# Minibinder designs against a Streptococcus glycosyltransferase

Target, a Streptococcus glycosyltransferase (possibly a single domain of it): MKVNILMSTYNGQQFLAEQIRSIQDQSYTDWTLFIRDDGSSDNTKEILKDFEHQDSRIHLIDSDKSDNLGVIKSFHKLVNHHRADYYFFSDQDDVWLPNKLELSLKEAQNYLADLPLMVYM

Starting minibinder: MILEEIKKSGSSPLMVRLVKDYMPAYMPDGNAMAIEGDKSYIFEKLEDGSYVLEIYNSDPDADEPLEEEYISEEEADKIIEEKLKKLQVVKLN

Computed backbone of the complex, before any changes:
Amino acid sequence: MKVNILMSTYNGQQFLAEQIRSIQDQSYTDWTLFIRDDGSSDNTKEILKDFEHQDSRIHLIDSDKSDNLGVIKSFHKLVNHHRADYYFFSDQDDVWLPNKLELSLKEAQNYLADLPLMVYM
Amino acid sequence: MILEEIKKSGSSPLMVRLVKDYMPAYMPDGNAMAIEGDKSYIFEKLEDGSYVLEIYNSDPDADEPLEEEYISEEEADKIIEEKLKKLQVVKLN
């Protein structure tokens, strides 16, 4: 089972580190975080590079580019770049509770495994 | 309609499970995307409420769409609803 977490960032220097730490603190640990920066002009890219260096589960996509595509196209690139069984979408400023992945993946077991599933709040 | 319930919630998808290369997703700003087989779709909502529908090969190296169509909100909602009907859509409380 492959679990990808997708994050698009834009001028997120104020809240980004707290958000990424909430992902690192998840009780479910077998995930990969793919991040695409959407052309930030603040300290966001430096923060991202530090996290990628420190945690082998964190990967930057398009790190040598500065295109601002907008949120939907940024997520589209993220989804198409690395395929997985489960995709979690993360905003750069919406801290996750420690059991979010664990509870979400457990909830998915209540539904037919051979049919696609979308869960929303 | 599934789409109407998602719009009322104001939420983005929490989690999507992909099976047989099928994954639609709807965002609360009215934008949507979908993977279906070897194609991917972007529904980008314009300021006047109409949409640009872009269709790509599901090739991560593709930078340009195969097709680009301007469609009404009604037509976009219909297409998105048909894609949502093919999956299990669950609201968590």

All structures and binding changes described here were predicted by computation, and none was measured.

## 1. E5T

E5T left the predicted stability of the complex about unchanged. Glutamate and threonine at this position in the binder's first helix both only grazed target Y120, so there was little to lose. The starting sequence remained the working design.

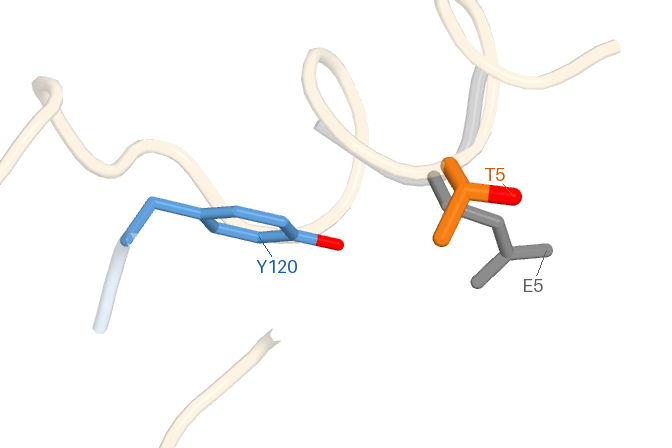
E5T beside target Y120, with the old side chain gray, the new one orange and target residues blue. Here and below, any dashes link polar atoms that lie close in one sampled model; a bond that most other predictions lack is treated as absent in the text.

## 2. E5I and R17M

For E5I with R17M, predicted binding was down, and neither was kept. R17, in the binder's first strand, had hydrogen-bonded to target Y86 and the backbone of A108, L112 and L115. Methionine cannot donate such bonds, and it lay instead against target Y86, F88, S104, A108 and V119. Binder I5 reached target Y120, but I6 and S9 lost it. The missing arginine bonds were the likelier cause, although the mutations were not separated.

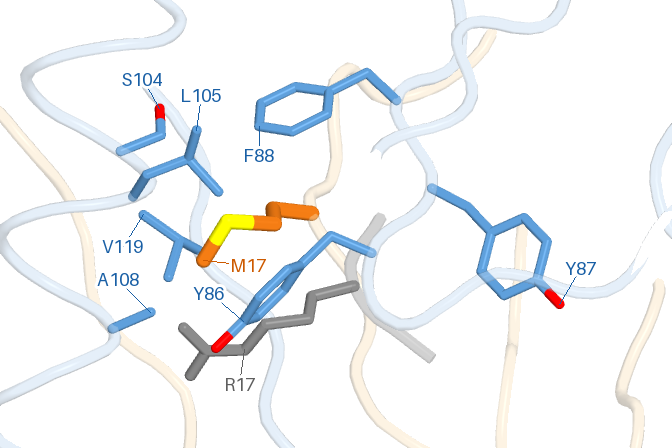
R17M, with the old binder overlaid on the new pose, near target Y86, F88, S104, A108 and V119.

## 3. V19A and I42L

V19A with I42L seemed not to matter for predicted binding, and the working design stood. Alanine in the binder's first strand still met target D114, L115 and P116, suggesting that a small side chain sufficed. Leucine in the fourth strand kept target K73 and H76 but lost I72.

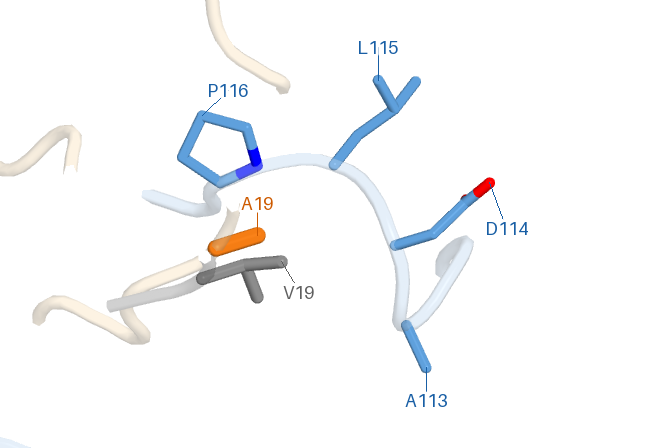
V19A alongside target A113, D114, L115 and P116.

## 4. M15I and V89K

Against the working design, M15I with V89K lost on predicted binding and was dropped. Binder M15, in the first strand, had spanned target Y86, F88, S104, A108 and V119. The shorter, branched isoleucine reached only F88 and V119. In the binder's last strand, lysine gave up most of valine's contact with target M118 and Y120. Either loss of packing could have been responsible.

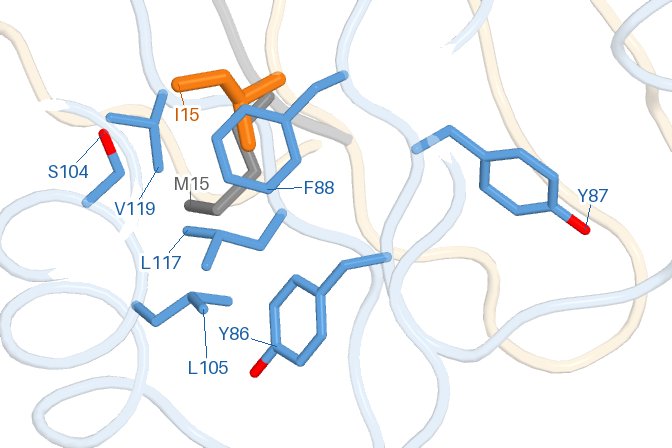
M15I among target residues including Y86, F88, S104 and V119.

## 5. K86R

The K86R variant was predicted to bind about as well as the working design and was not adopted. This swap in the binder's second helix preserved the charge, and both side chains merely brushed target P116.

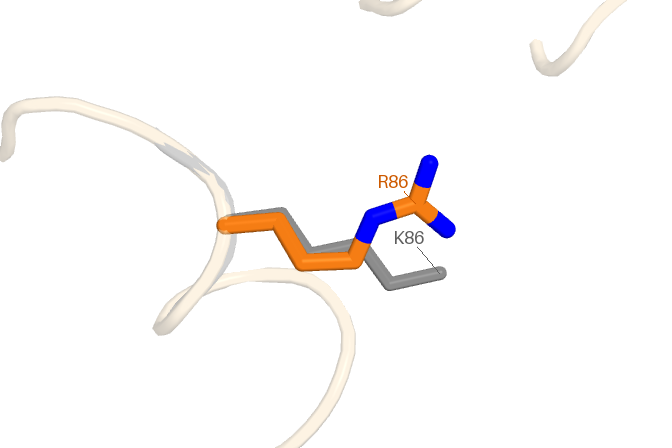
K86R, with no target residue near enough to show.

## 6. M33F and E54K

M33F with E54K tended to leave modelled binding alone, so neither was retained. Phenylalanine in the binder's third strand kept methionine's contacts with target I72, F75, H76 and F89 and added V79. E54K, in the fifth strand, broke a salt bridge to target K73. A gain may have offset a loss, or both may have mattered little.

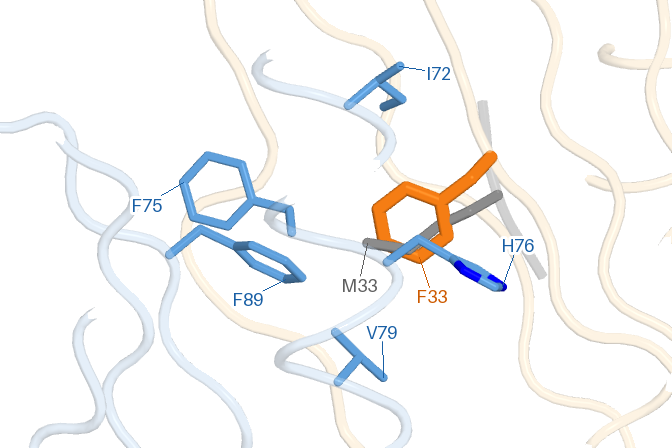
M33F against target I72, F75, H76, V79 and F89.

## 7. M15F and D59S

M15F with D59S stabilized the predicted complex, and this became the working design. Binder F15 kept all of methionine's partners and also reached target L117, plausibly because its ring filled the largely hydrophobic site more fully. In a binder loop, D59 had made no lasting contact, whereas S59 grazed target N80 and neighboring S58 gained a hydrogen bond to it. The benefit could not be assigned to either mutation alone.

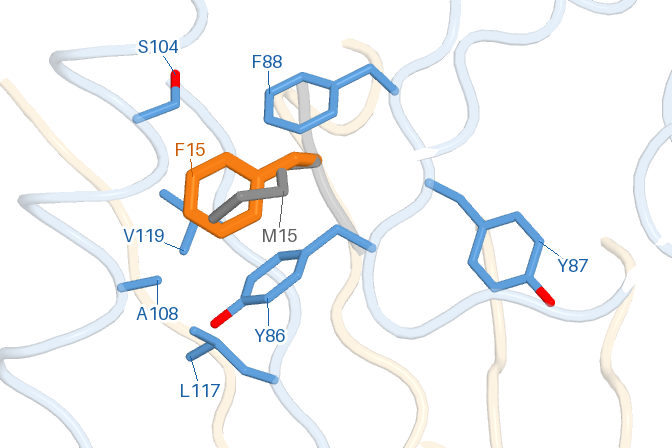
M15F amid target Y86, F88, S104, A108, L117 and V119.

## 8. L14M

Predicted binding was flat for L14M, which was set aside. Methionine in the binder's first strand kept the backbone hydrogen bond and side-chain contact with target V119 and extended to Y120 and M121. Binder F15 meanwhile lost target L117, so the added contacts may have been a trade.

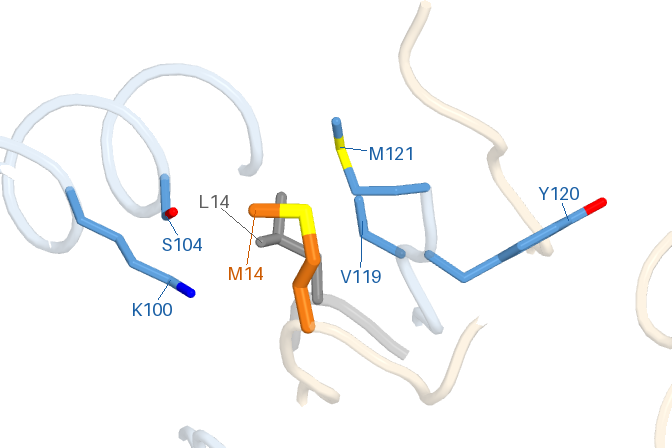
L14M near target K100, S104, V119, Y120 and M121.

## 9. Y22H and S40V

Y22H with S40V seemed to make little difference to predicted binding, and neither was carried forward. Histidine in the binder's second strand loosened tyrosine's contact with target P116. Valine in the fourth strand replaced serine's hydrogen bonds to target H76 and N80 with a nonpolar contact to H76. Binder S58 also lost its bond to N80, suggesting that these polar links were dispensable.

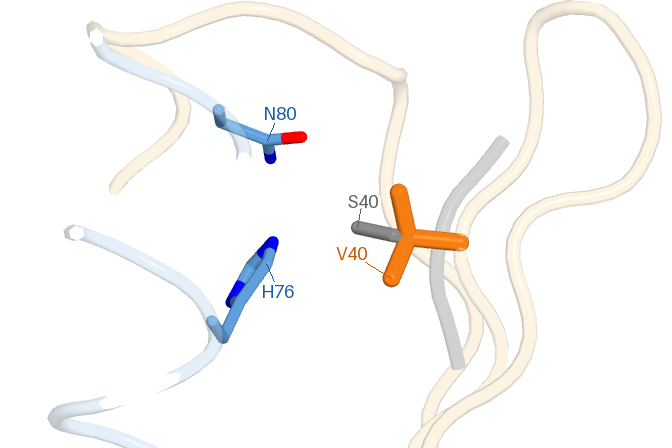
S40V beside target H76 and N80.

## 10. R17F

R17F was predicted to bind less well than the working design and was discarded. The ring lay against target D85, Y86, A113 and L117, and the backbone pairing with L117 survived. Arginine's hydrogen bonds to target Y86 and the backbone of A108, L112 and L115 did not. Together with the R17M design, this suggested that the site needed hydrogen-bond donors, for which hydrophobic bulk was a poor substitute.

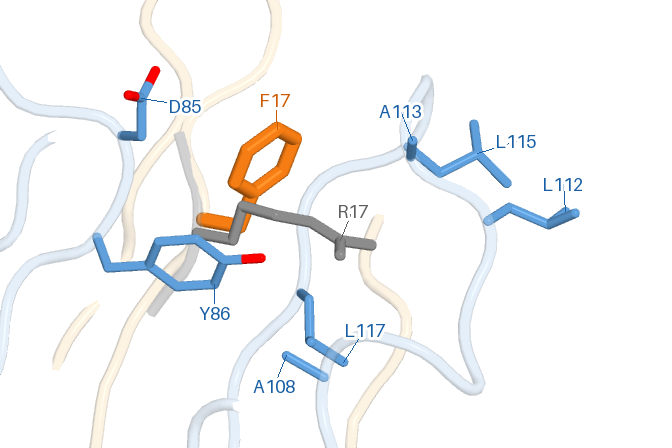
R17F among target D85, Y86, A108, L112, A113, L115 and L117.

## 11. L14K and D21S

With L14K and D21S, the variant and the working design were expected to bind about equally, so nothing was carried over. Lysine traded leucine's side-chain contact with target V119 for K100 and M121, while the backbone bond to V119 held. Serine gave up a binder loop's salt bridge to target R83 at no apparent net cost.

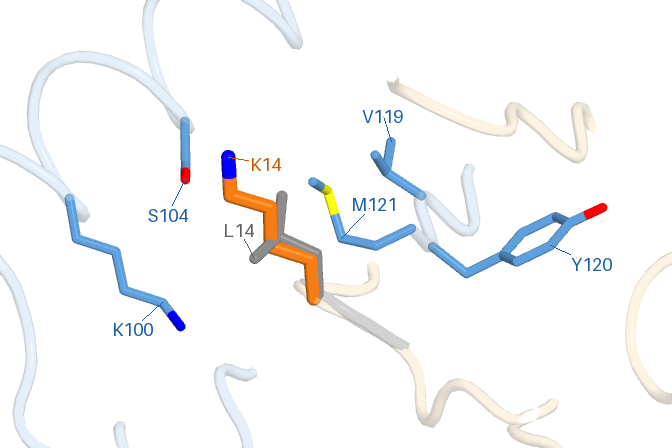
L14K near target K100, S104, V119, Y120 and M121.

## 12. D21E

D21E left modelled binding much as it was and was not kept. The longer acidic side chain preserved the salt bridge to target R83. Since the serine design had also tied, binder position 21 appeared permissive.

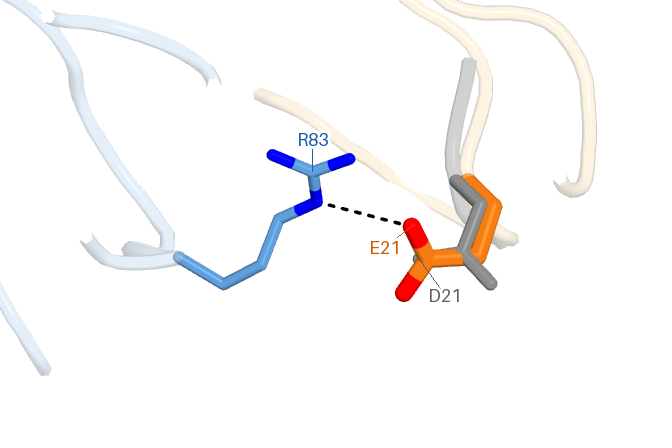
D21E facing target R83.

## 13. M27F

M27F stabilized the modelled complex and joined the working design. Methionine in the binder's second strand had contacted target F89, and phenylalanine reached I72 as well. A broad, rigid ring probably covered this hydrophobic patch better than a flexible chain. Binder R17 also regained contact with target A113.

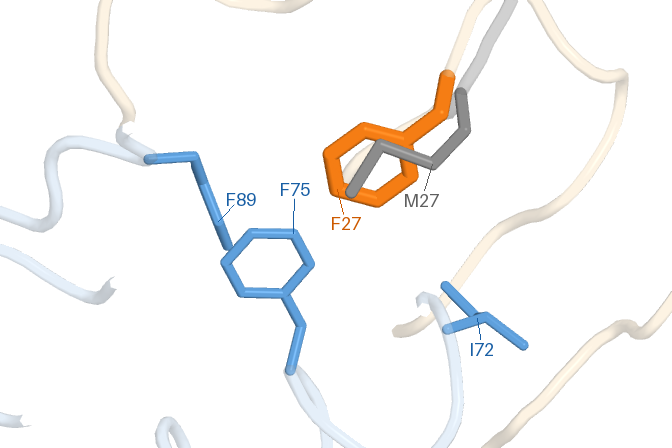
M27F against target I72, F75 and F89.

## 14. P24F

For P24F, predicted binding was up, and it entered the working design. Direct contacts did not explain this, since both residues only skimmed target M118. Elsewhere, binder A25 and M33 gained contact with target F89, binder G37 formed a backbone hydrogen bond to R83, and binder M23 lost V79. Removing proline, which fits poorly within a strand, may have let the binder's second strand settle differently.

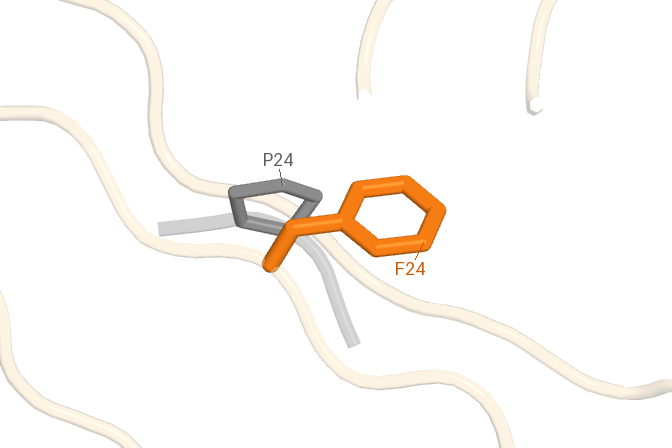
P24F, with no target residue close enough to draw.

## 15. N57D

N57D seemed neutral for predicted binding and was left out. Asparagine in the binder's fifth strand had scarcely met target N80. Aspartate hydrogen-bonded to it through the backbone, so the new charge was not directly involved.

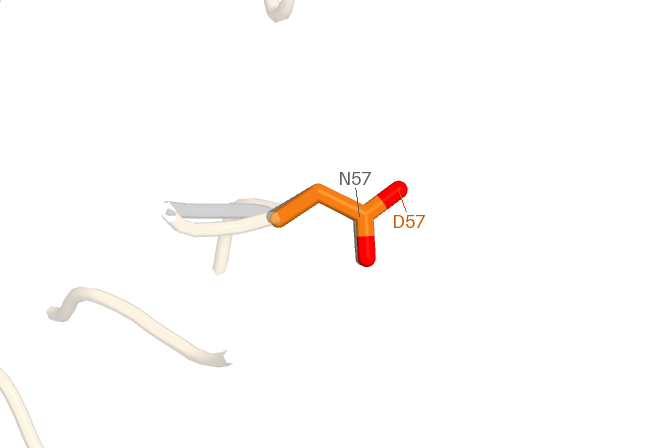
N57D, shown without target residues because none was close enough.

## 16. I42A and D63A

I42A with D63A roughly tied the working design on predicted binding and did not replace it. Binder A42 kept target H76 but no longer reached I72 or K73, and the loop mutation D63A removed a salt bridge to target K77. Both original side chains therefore appeared to contribute little.

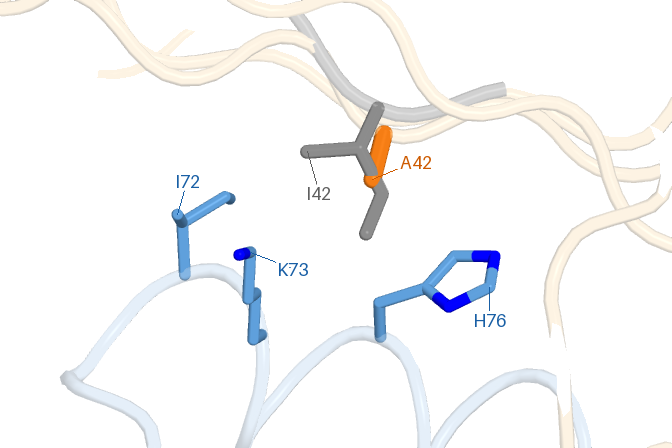
I42A beside target I72, K73 and H76.

## 17. S12T and N31Q

The S12T and N31Q variant was predicted to bind about the same as the working design and was not adopted. In a binder loop, threonine touched target F89, where serine had grazed Y120 and M121. Glutamine in the third strand kept asparagine's contact with target I72. Binder M33 lost F89, so contacts seemed mainly to have been redistributed.

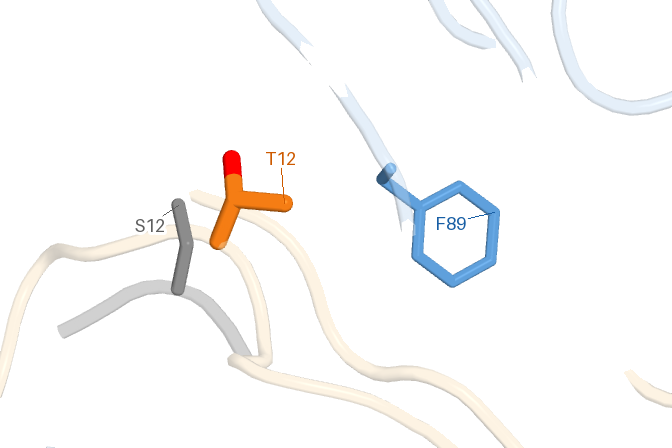
S12T next to target F89.

## What the predictions favor for this target

The best design carried M15F, P24F, M27F and D59S. It was predicted to bind far better than the starting sequence, with a confidently modelled interface.

Final minibinder: MILEEIKKSGSSPLFVRLVKDYMFAYFPDGNAMAIEGDKSYIFEKLEDGSYVLEIYNSSPDADEPLEEEYISEEEADKIIEEKLKKLQVVKLN

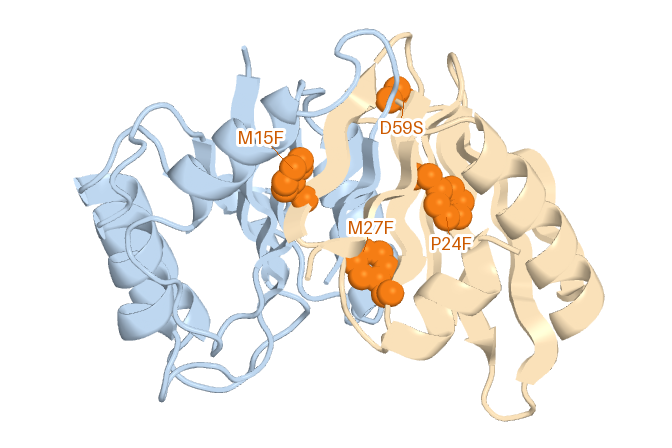
The final complex, with the target pale blue, the binder pale orange and the changed side chains as orange spheres.

The modelled interface rested on strand pairing. Binder residues 14–18 made backbone hydrogen bonds with target D85, Y87, L117 and V119, while binder Q88, V90 and L92 paired with target P116, M118 and Y120.

Within that frame, the predictions favor arginine at binder position 17, bonding to target Y86 and the backbone of A108, L112 and L115. They favor phenylalanine at binder position 27, over target I72 and F89, and at position 24, where the benefit appeared indirect. A large hydrophobic residue at position 15 seemed to suit the site around target Y86, F88 and V119, although F15 was introduced only together with S59.

The predictions argue against nonpolar replacements for binder R17, and against combining a shorter side chain at 15 with lysine at 89. Binder positions 14, 21, 40 and 42 tolerated varied side chains, and individual salt bridges to target K73, K77 and R83 appeared less important than hydrophobic fit and the hydrogen bonds of R17.